Nanobody variants against a MAPEG family protein from Myriangiales

The binder covers a mostly helical surface of its target, a MAPEG family protein from Myriangiales. This surface is rich in hydrophobic side chains, with glycines and some polar residues among them.

The target sequence is: MAPNLAILSIPAYWLLSLAPHSYALTIASGGSISKFDNRNPRSSTYIDALRKRLSPSDFARYERAEAAHRNGFENLPLYAAAVFAGLLADGVGKGGLVTGNATGESLRKFIYSFFAVRATYNLVYIATADNKKTWIRSALYFLGVGLCIGEFVRAAKVLGD

The starting binder, a nanobody (VHH) of 122 residues, is: DVQLVESGGGLVQPGGSLRLSCAASGFTDDIIFVGWFRQAPGKEREFIGAIIWFNGVPFYAVSEKGRFTISRDNSKNTLYLQMNSLRPEDTAVYYCAAIELIPSLGPGNFYWGQGTLVTVSS

Here is the predicted structure of the unmutated complex.
């Protein structure tokens, strides 16, 4: 049985959401994070020390990368549930949830589009220095949520009859 | 090339309704969302909502409380914005935008129409 790529997309999204955190750590370390100092990286003491060490622009970029990371993780449950809902919908009348992931075109487009939106969100959030463009970040956030809701609506219709 | 042409704007009294249209052409397979934004004088552009192009499901910004409905005419490549119970604060230039999958920091990720003015006043 070939692995179900829709299911594998869930840990792949986790990795996409982790990437901004990895970037934030490189900013925080200047390339040399002590592994033994990583026990409480979210403490106010750690953040205050970081603000003093980094230039204002580097600290702002660190904050944006961490915000993008947190936002990605906040959406992980919604995304994962949407994938399973879509798989359930695509499995109706085919003898089970896992039979031949005949992933409908809609589920595949949902997954691809969601990754594109979230990758764009990460890039815009981290790379853009212009903080006056907050509507772009909001639009991309709603687009990602909207994709998930769309998949739930599709699944609800199929599973309801 | 991607082109978006808005129409249907105009003057309407408070409590009235208006239907905006966005005629789309030149779409590539990379267009995922088509949606509506508005910009009131002196304010930043505001996202209203969009439709997922491949399955027709609309979604809206949280601040929109059911007065606006987005729909699509599959046969005409046209996006609609139905606006009901209009208020003076809805006065703005309304823009249609198509949103592309490929990440970019430049204008290639959003394609904009020229906008249509909606004025709500008695």
């Amino acid at each position: 049985m070939a692995p179900n790529l829709a299911i594998l997309s869930i840990p792949a999204y986790w990795l996409l959401s982790l990437a901004p955190h990895s970037y934030a750590l490189t900013i925080a370390s200047g390339g040399s994070i002590s592994k033994f100092d990583n026990r409480n990286p979210r403490s106010s003491t750690y953040i205050d020390a970081l603000r003093k060490r980094l230039s204002p622009s580097d600290f702002a970029r660190y904050e944006r990368a961490e915000a993008a990371h947190r936002n990605g993780f906040e959406n992980l449950p919604l995304y994962a549930a949407a994938v399973f809902a879509g798989l359930l919908a695509d499995g109706v009348g085919k003898g089970g949830l896992v039979t031949g992931n005949a992933t409908g075109e809609s589920l595949r487009k949902f997954i691809y589009s969601f990754f594109a939106v979230r990758a764009t969100y990460n890039l815009v959030y981290i790379a853009t220095a212009d903080n006056k463009k907050t509507w772009i970040r909001s639009a991309l956030y709603f687009l990602g949520v909207g994709l998930c809701i769309g998949e739930f609506v599709r699944a609800a219709k199929v599973l309801g009859d | 090339d991607v082109q978006l042409v808005e129409s249907g704007g105009g003057l309407v009294q408070p409590g009235g309704s208006l239907r905006l249209s966005c005629a789309a052409s030149g779409f590539t397979d990379d267009i995922i969302f088509v949606g509506w934004f508005r910009q009131a004088p002196g304010k930043e552009r505001e996202f209203i909502g969009a439709i997922i192009w491949f399955n027709g499901v609309p979604f809206y910004a949280v601040s929109e409380k059911g007065r606006f409905t987005i729909s699509r005419d599959n046969s005409k490549n046209t996006l609609y914005l139905q606006m009901n119970s209009l208020r003076p604060e809805d006065t703005a230039v309304y823009y249609c935008a198509a949103i592309e999958l490929i990440p970019s920091l430049g204008p290639g990720n959003f394609y904009w129409g020229q906008g249509t003015l909606v004025t709500v006043s008695s």

Residues are numbered sequentially along each chain, without an antibody numbering scheme. All structures and binding outcomes here are computed predictions, not measurements.

In the starting design, binder framework residues F37, R45, F47, V62 and W112 cover target W135, A139 and F142. The three variable loops, CDR1, CDR2 and CDR3, reach target residues that include S113, V117, L143 and L147. Each mutant is made from the current lead, meaning the best design so far, and is compared with it.

Is L101Y predicted to weaken binding?

Result: Yes, it is. In the starting design, CDR3 residue L101 rests against target S113 and A116. With tyrosine there, the binder cannot be placed on the target with confidence, so there are no new contacts to interpret. The long, rigid ring may fit poorly where an aliphatic side chain sat. The starting design remains the current lead.

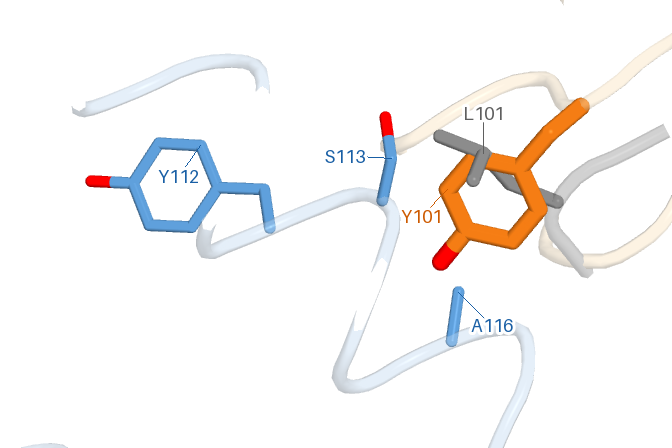
L101Y beside target Y112, S113 and A116, with the old side chain in gray, the new one in orange and target residues in blue. These views use one predicted model apiece and draw its polar contacts as dashes; the text follows the consensus of the predictions, so the two can differ.

What is the expected effect of F59R on binding?

Result: It is expected to diminish binding. F59 in CDR2 lies against target F142, L143 and G146, a nonpolar patch well suited to a phenyl ring. The mutant's position on the target is uncertain, but a plausible explanation is that this patch offers nothing to balance arginine's charge. The binder keeps F59.

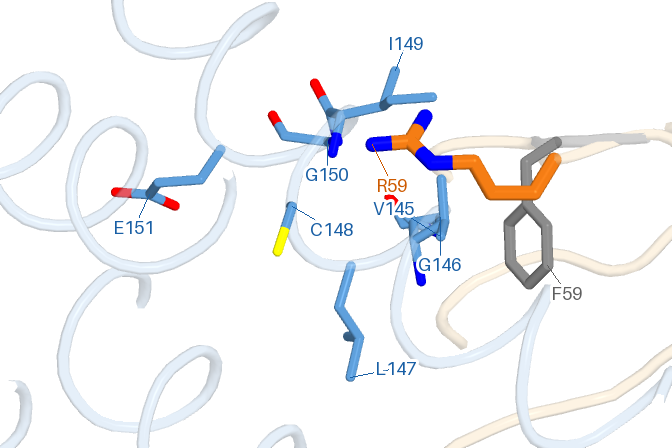
F59R, with the mutant laid onto the earlier design's pose, near target residues V145 through E151.

Does G108V make this a better binder in the prediction?

Result: Yes, a far better one. G108 in CDR3 has no consistent contact with the target. Valine settles against target A116, V117 and T120, and its backbone forms a hydrogen bond to T120. Its compact, branched side chain probably buries helix surface that glycine leaves uncovered, and it may also steady the loop. This mutant becomes the current lead.

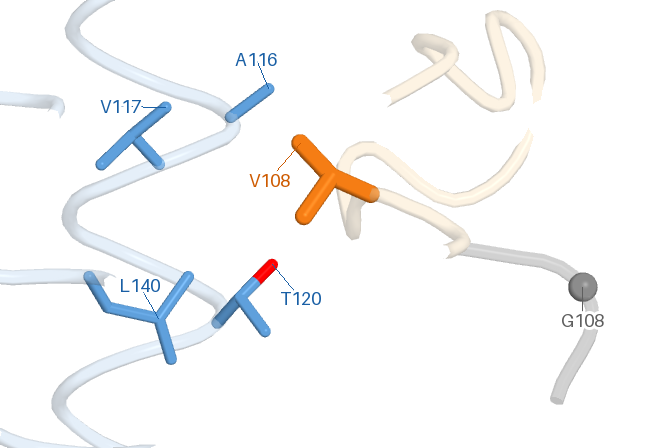
G108V among target A116, V117, T120 and L140, with the old binder laid onto the new pose.

Should I expect F54W to leave binding intact, or change it?

Result: Expect a change for the better. F54 in CDR2 touches target K109, F110 and L147, while tryptophan keeps target K109 and F110 and gives up L147. No new partner explains the gain, though the broader ring may cover the hydrocarbon part of the lysine and the neighboring phenyl ring more fully. F54W joins G108V in the current lead.

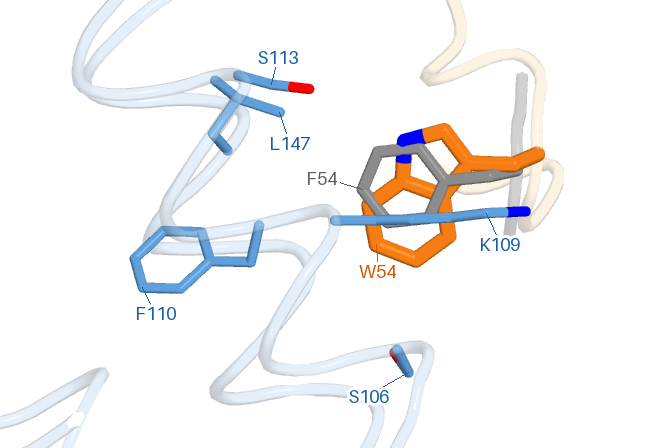
F54W near target S106, K109, F110, S113 and L147.

Would ordering L105A give me a better binder than I have now?

Result: No, the prediction is for an equivalent binder. L105 in CDR3 leans on target Y112, and alanine makes no lasting contact. Elsewhere, binder E44 gains a hydrogen bond to the backbone of target T134. Either the leucine contributes little or the new bond offsets its loss. The mutation is not carried forward.

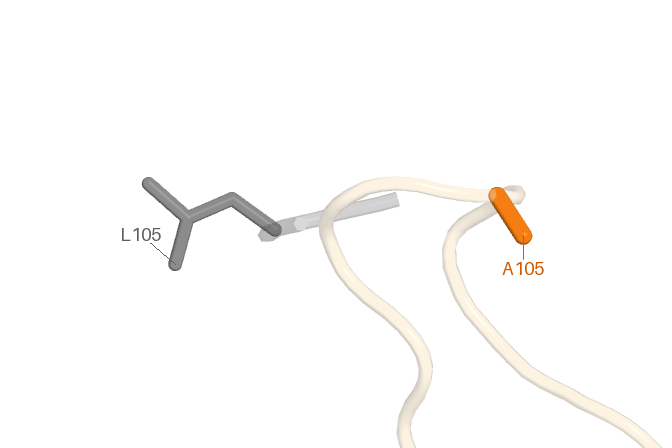
L105A, with the old binder laid onto the new pose and no target residue close enough to be drawn.

Is predicted binding worse or better with F59W?

Result: Far worse. In the current lead, binder F59 sits on target L143 and G146. Tryptophan instead meets target V145, G146 and I149 and forms a hydrogen bond to the backbone of F142. Meanwhile, binder V57 loses target G150 and V153, and binder A61 loses target F142. The larger ring seems to lift its neighbors off the helix, at a cost that its own contacts do not repay. F59 stays.

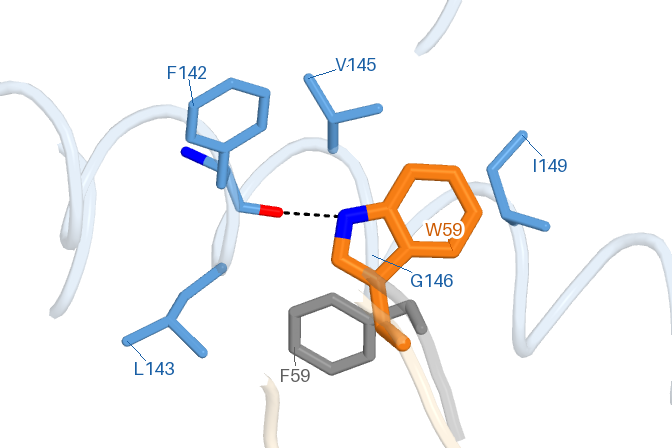
F59W alongside target F142, L143, V145, G146 and I149.

Does F110Y in the binder weaken predicted binding?

Result: Yes, greatly. Binder F110, in CDR3, presses against target L140, whereas tyrosine only grazes target A139, L140 and L143. The sole chemical difference is a hydroxyl group, which is probably hard to accommodate among side chains that cannot form hydrogen bonds with it. The current lead keeps phenylalanine.

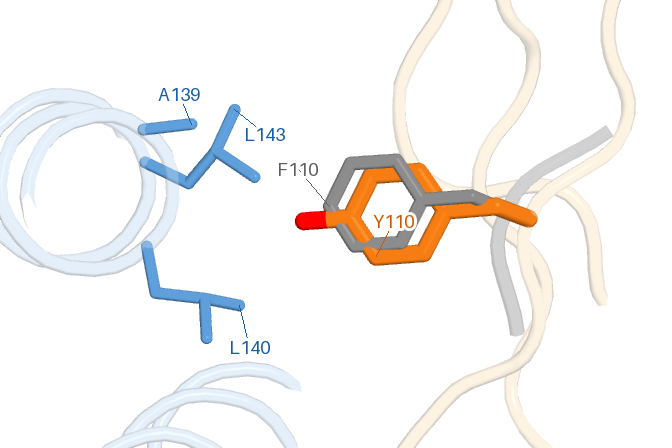
Binder mutation F110Y next to target A139, L140 and L143.

In brief, what effect is W54Y expected to have on binding?

Result: Essentially none. Binder W54 contacts target K109 and F110, and tyrosine contacts target K109 and L147. This CDR2 site appears to accept either aromatic side chain, perhaps because both offer a flat face and a polar group near the lysine. With no advantage to tyrosine, W54 is retained.

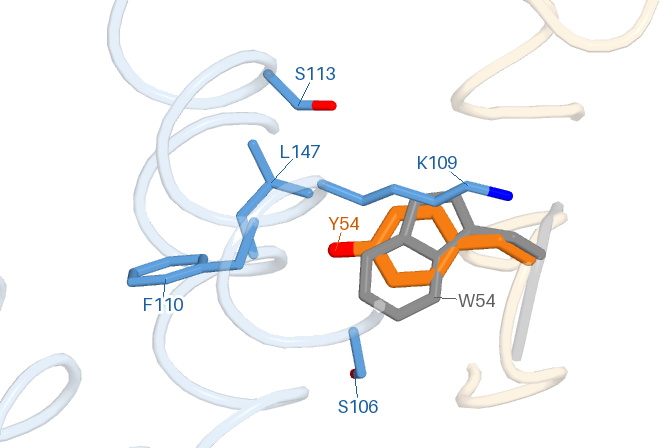
W54Y near target S106, K109, F110, S113 and L147.

Does F59R make a better binder now that G108V and F54W are present?

Result: No, it is predicted to make a far worse one. Binder F59 covers target L143 and G146. Arginine leaves L143, lies along target G146 and I149, and forms a hydrogen bond to the G146 backbone. Binder E44, V57 and A61 also lose their respective contacts with target W135, V153 and F142. As with tryptophan, a new hydrogen bond apparently cannot make up for the disturbed nonpolar fit. The current lead is unchanged.

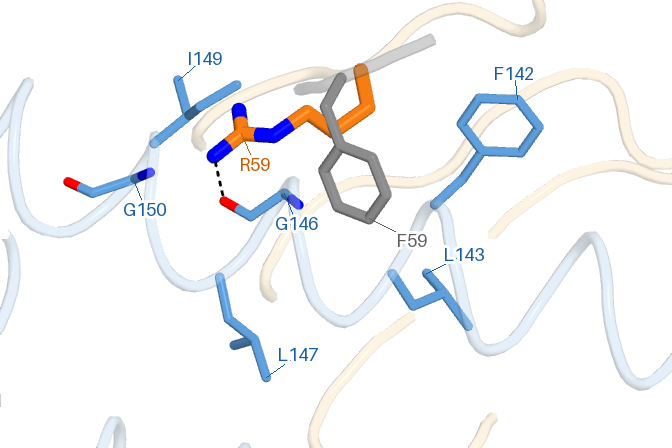
F59R beside target F142, L143, G146, L147, I149 and G150.

Should I expect A50M to change binding, or leave it as it is?

Result: Expect a large change for the worse. A50 in CDR2 just brushes target L143. Methionine makes fuller contact with that leucine, but binder A61 comes away from target F142. There may be room here for only a small side chain, so that a longer one props the surfaces apart. A50 is kept.

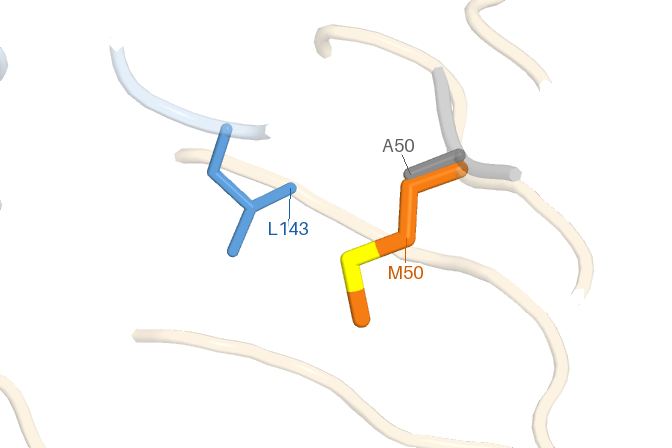
A50M next to target L143.

Would I get a better binder by ordering I52L?

Result: No, a worse one is predicted. Both isoleucine and leucine at this CDR2 position touch target L147, but in the mutant, binder V57 loses target G150. The two side chains are the same size and differ in where they branch, so the penalty may come from a change in how the loop sits. The current lead keeps I52.

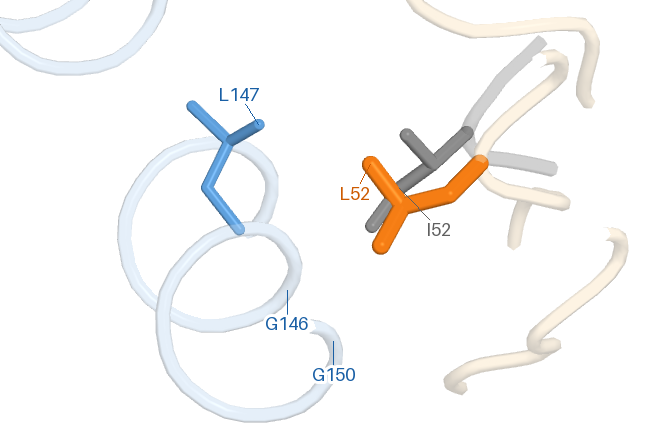
I52L near target G146, L147 and G150.

With P107L, is computed binding worse or better?

Result: Better. P107 in CDR3 touches target T120, and leucine extends that contact to target A119 and L123. The longer hydrophobic side chain reaches the next turn of the helix, which likely accounts for the gain. Binder V57 loses target G150 here too, so that loss alone does not decide an outcome. P107L is carried forward with G108V and F54W.

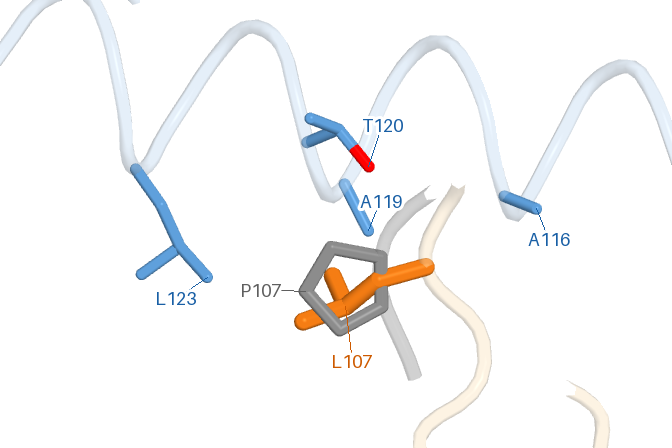
P107L among target A116, A119, T120 and L123.

Does L101I weaken binding?

Result: No, predicted binding looks unaffected. In the current lead, CDR3 residue L101 only skims target Y112 and A116. Isoleucine sits more closely against target Y112, S113 and A116, while binder F33 in CDR1 loses target V117. These changes may cancel, and a similarly sized aliphatic side chain seems easier to accommodate here than tyrosine. L101 stays.

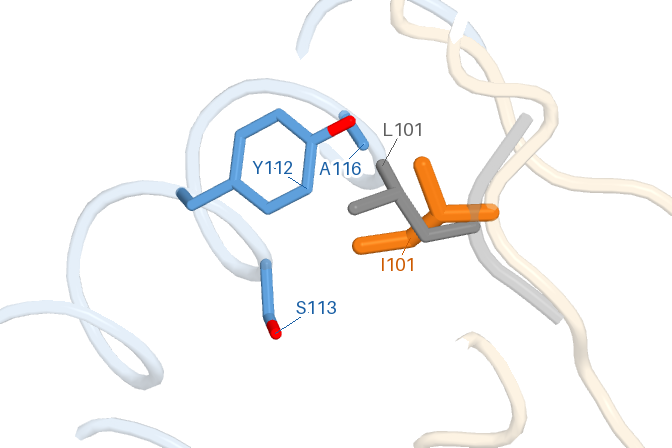
L101I beside target Y112, S113 and A116.

What is G106P expected to do to binding?

Result: It is expected to have no appreciable effect. Glycine and proline at this CDR3 position both make only glancing contact with target F115, A116 and A119. Proline restricts the backbone, but the loop appears to tolerate that restriction without benefiting from it. The mutation is set aside.

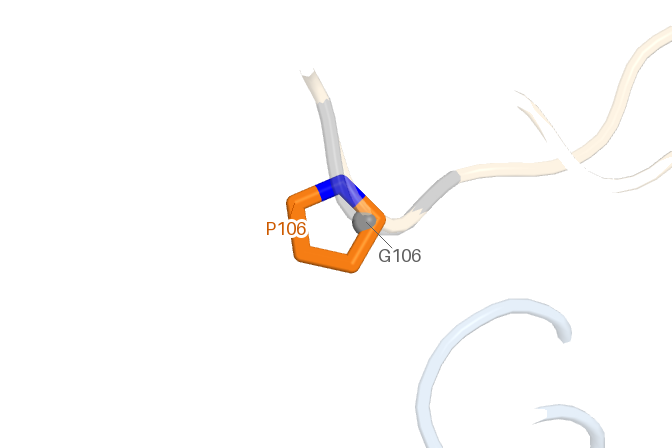
G106P, with no target residue close enough to be drawn.

Does G106I improve this binder?

Result: No, it is predicted to be about the same. Where binder G106 lightly brushes the helix, isoleucine rests against target Y112, F115 and A116. Target Y112 also gains a contact with binder L101 and a hydrogen bond to the backbone of binder P103. The added contacts bring no clear benefit, and they do not reveal why. G106 remains.

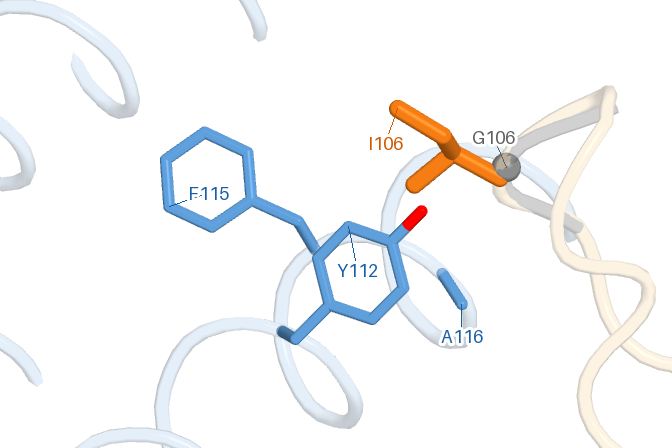
G106I near target Y112, F115 and A116.

With P107L also in place, should I expect F59R to leave binding intact, or change it?

Result: Expect a change for the worse. Binder F59 lies on target L143 and G146, while arginine finds no stable partner. Binder F33 also loses target V117, and binder F110 loses target L143. A charged, flexible side chain again seems a poor match for this nonpolar patch, and the mutation is not kept.

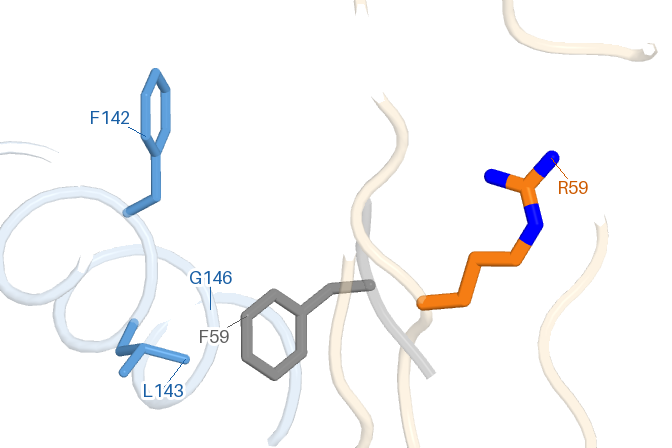
F59R beside target F142, L143 and G146.

The best design overall carries F54W, P107L and G108V. It is predicted to bind far better than the starting design, and its interface is modelled with confidence.

Its sequence is: DVQLVESGGGLVQPGGSLRLSCAASGFTDDIIFVGWFRQAPGKEREFIGAIIWWNGVPFYAVSEKGRFTISRDNSKNTLYLQMNSLRPEDTAVYYCAAIELIPSLGLVNFYWGQGTLVTVSS

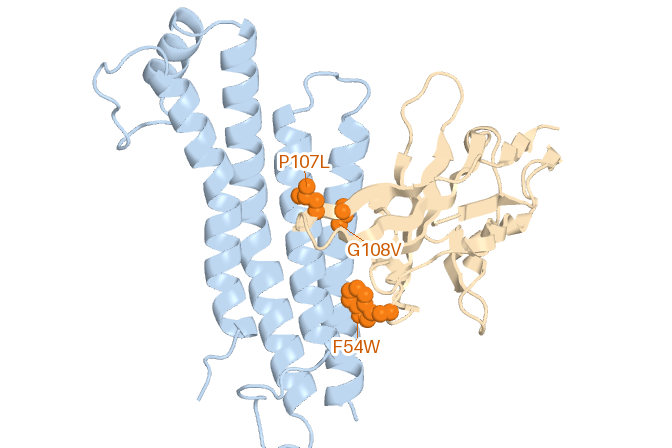
The whole final complex, with the target in pale blue, the binder in pale orange and the side chains that differ from the start as orange spheres.

For this target, the predictions favor a closely fitted, largely hydrophobic binding face. In CDR3, they favor a compact branched side chain, valine, at 108 against target A116, V117 and T120, and a longer aliphatic one, leucine, at 107 against target A119, T120 and L123. In CDR2, tryptophan at 54 suits the area around target K109, and tyrosine does about as well. Binder F33, F37, R45, F47, V62, I99 and W112 contact the target in both the starting and final designs, although no mutant tests their importance.

Around target L140, L143, G146 and L147, the predictions favor keeping phenylalanine at binder positions 59 and 110, a small alanine at 50 and isoleucine at 52. They argue against charge or extra bulk at 59, a hydroxyl on the ring at 110, a long side chain at 50 and altered branching at 52. Binder position 101 accepts leucine or isoleucine but fares worse with tyrosine, while 105 and 106 tolerate the replacements tried. Added contacts alone do not ensure better predicted binding, and the changes to be most wary of are those that crowd this nonpolar patch or bring polar groups into it.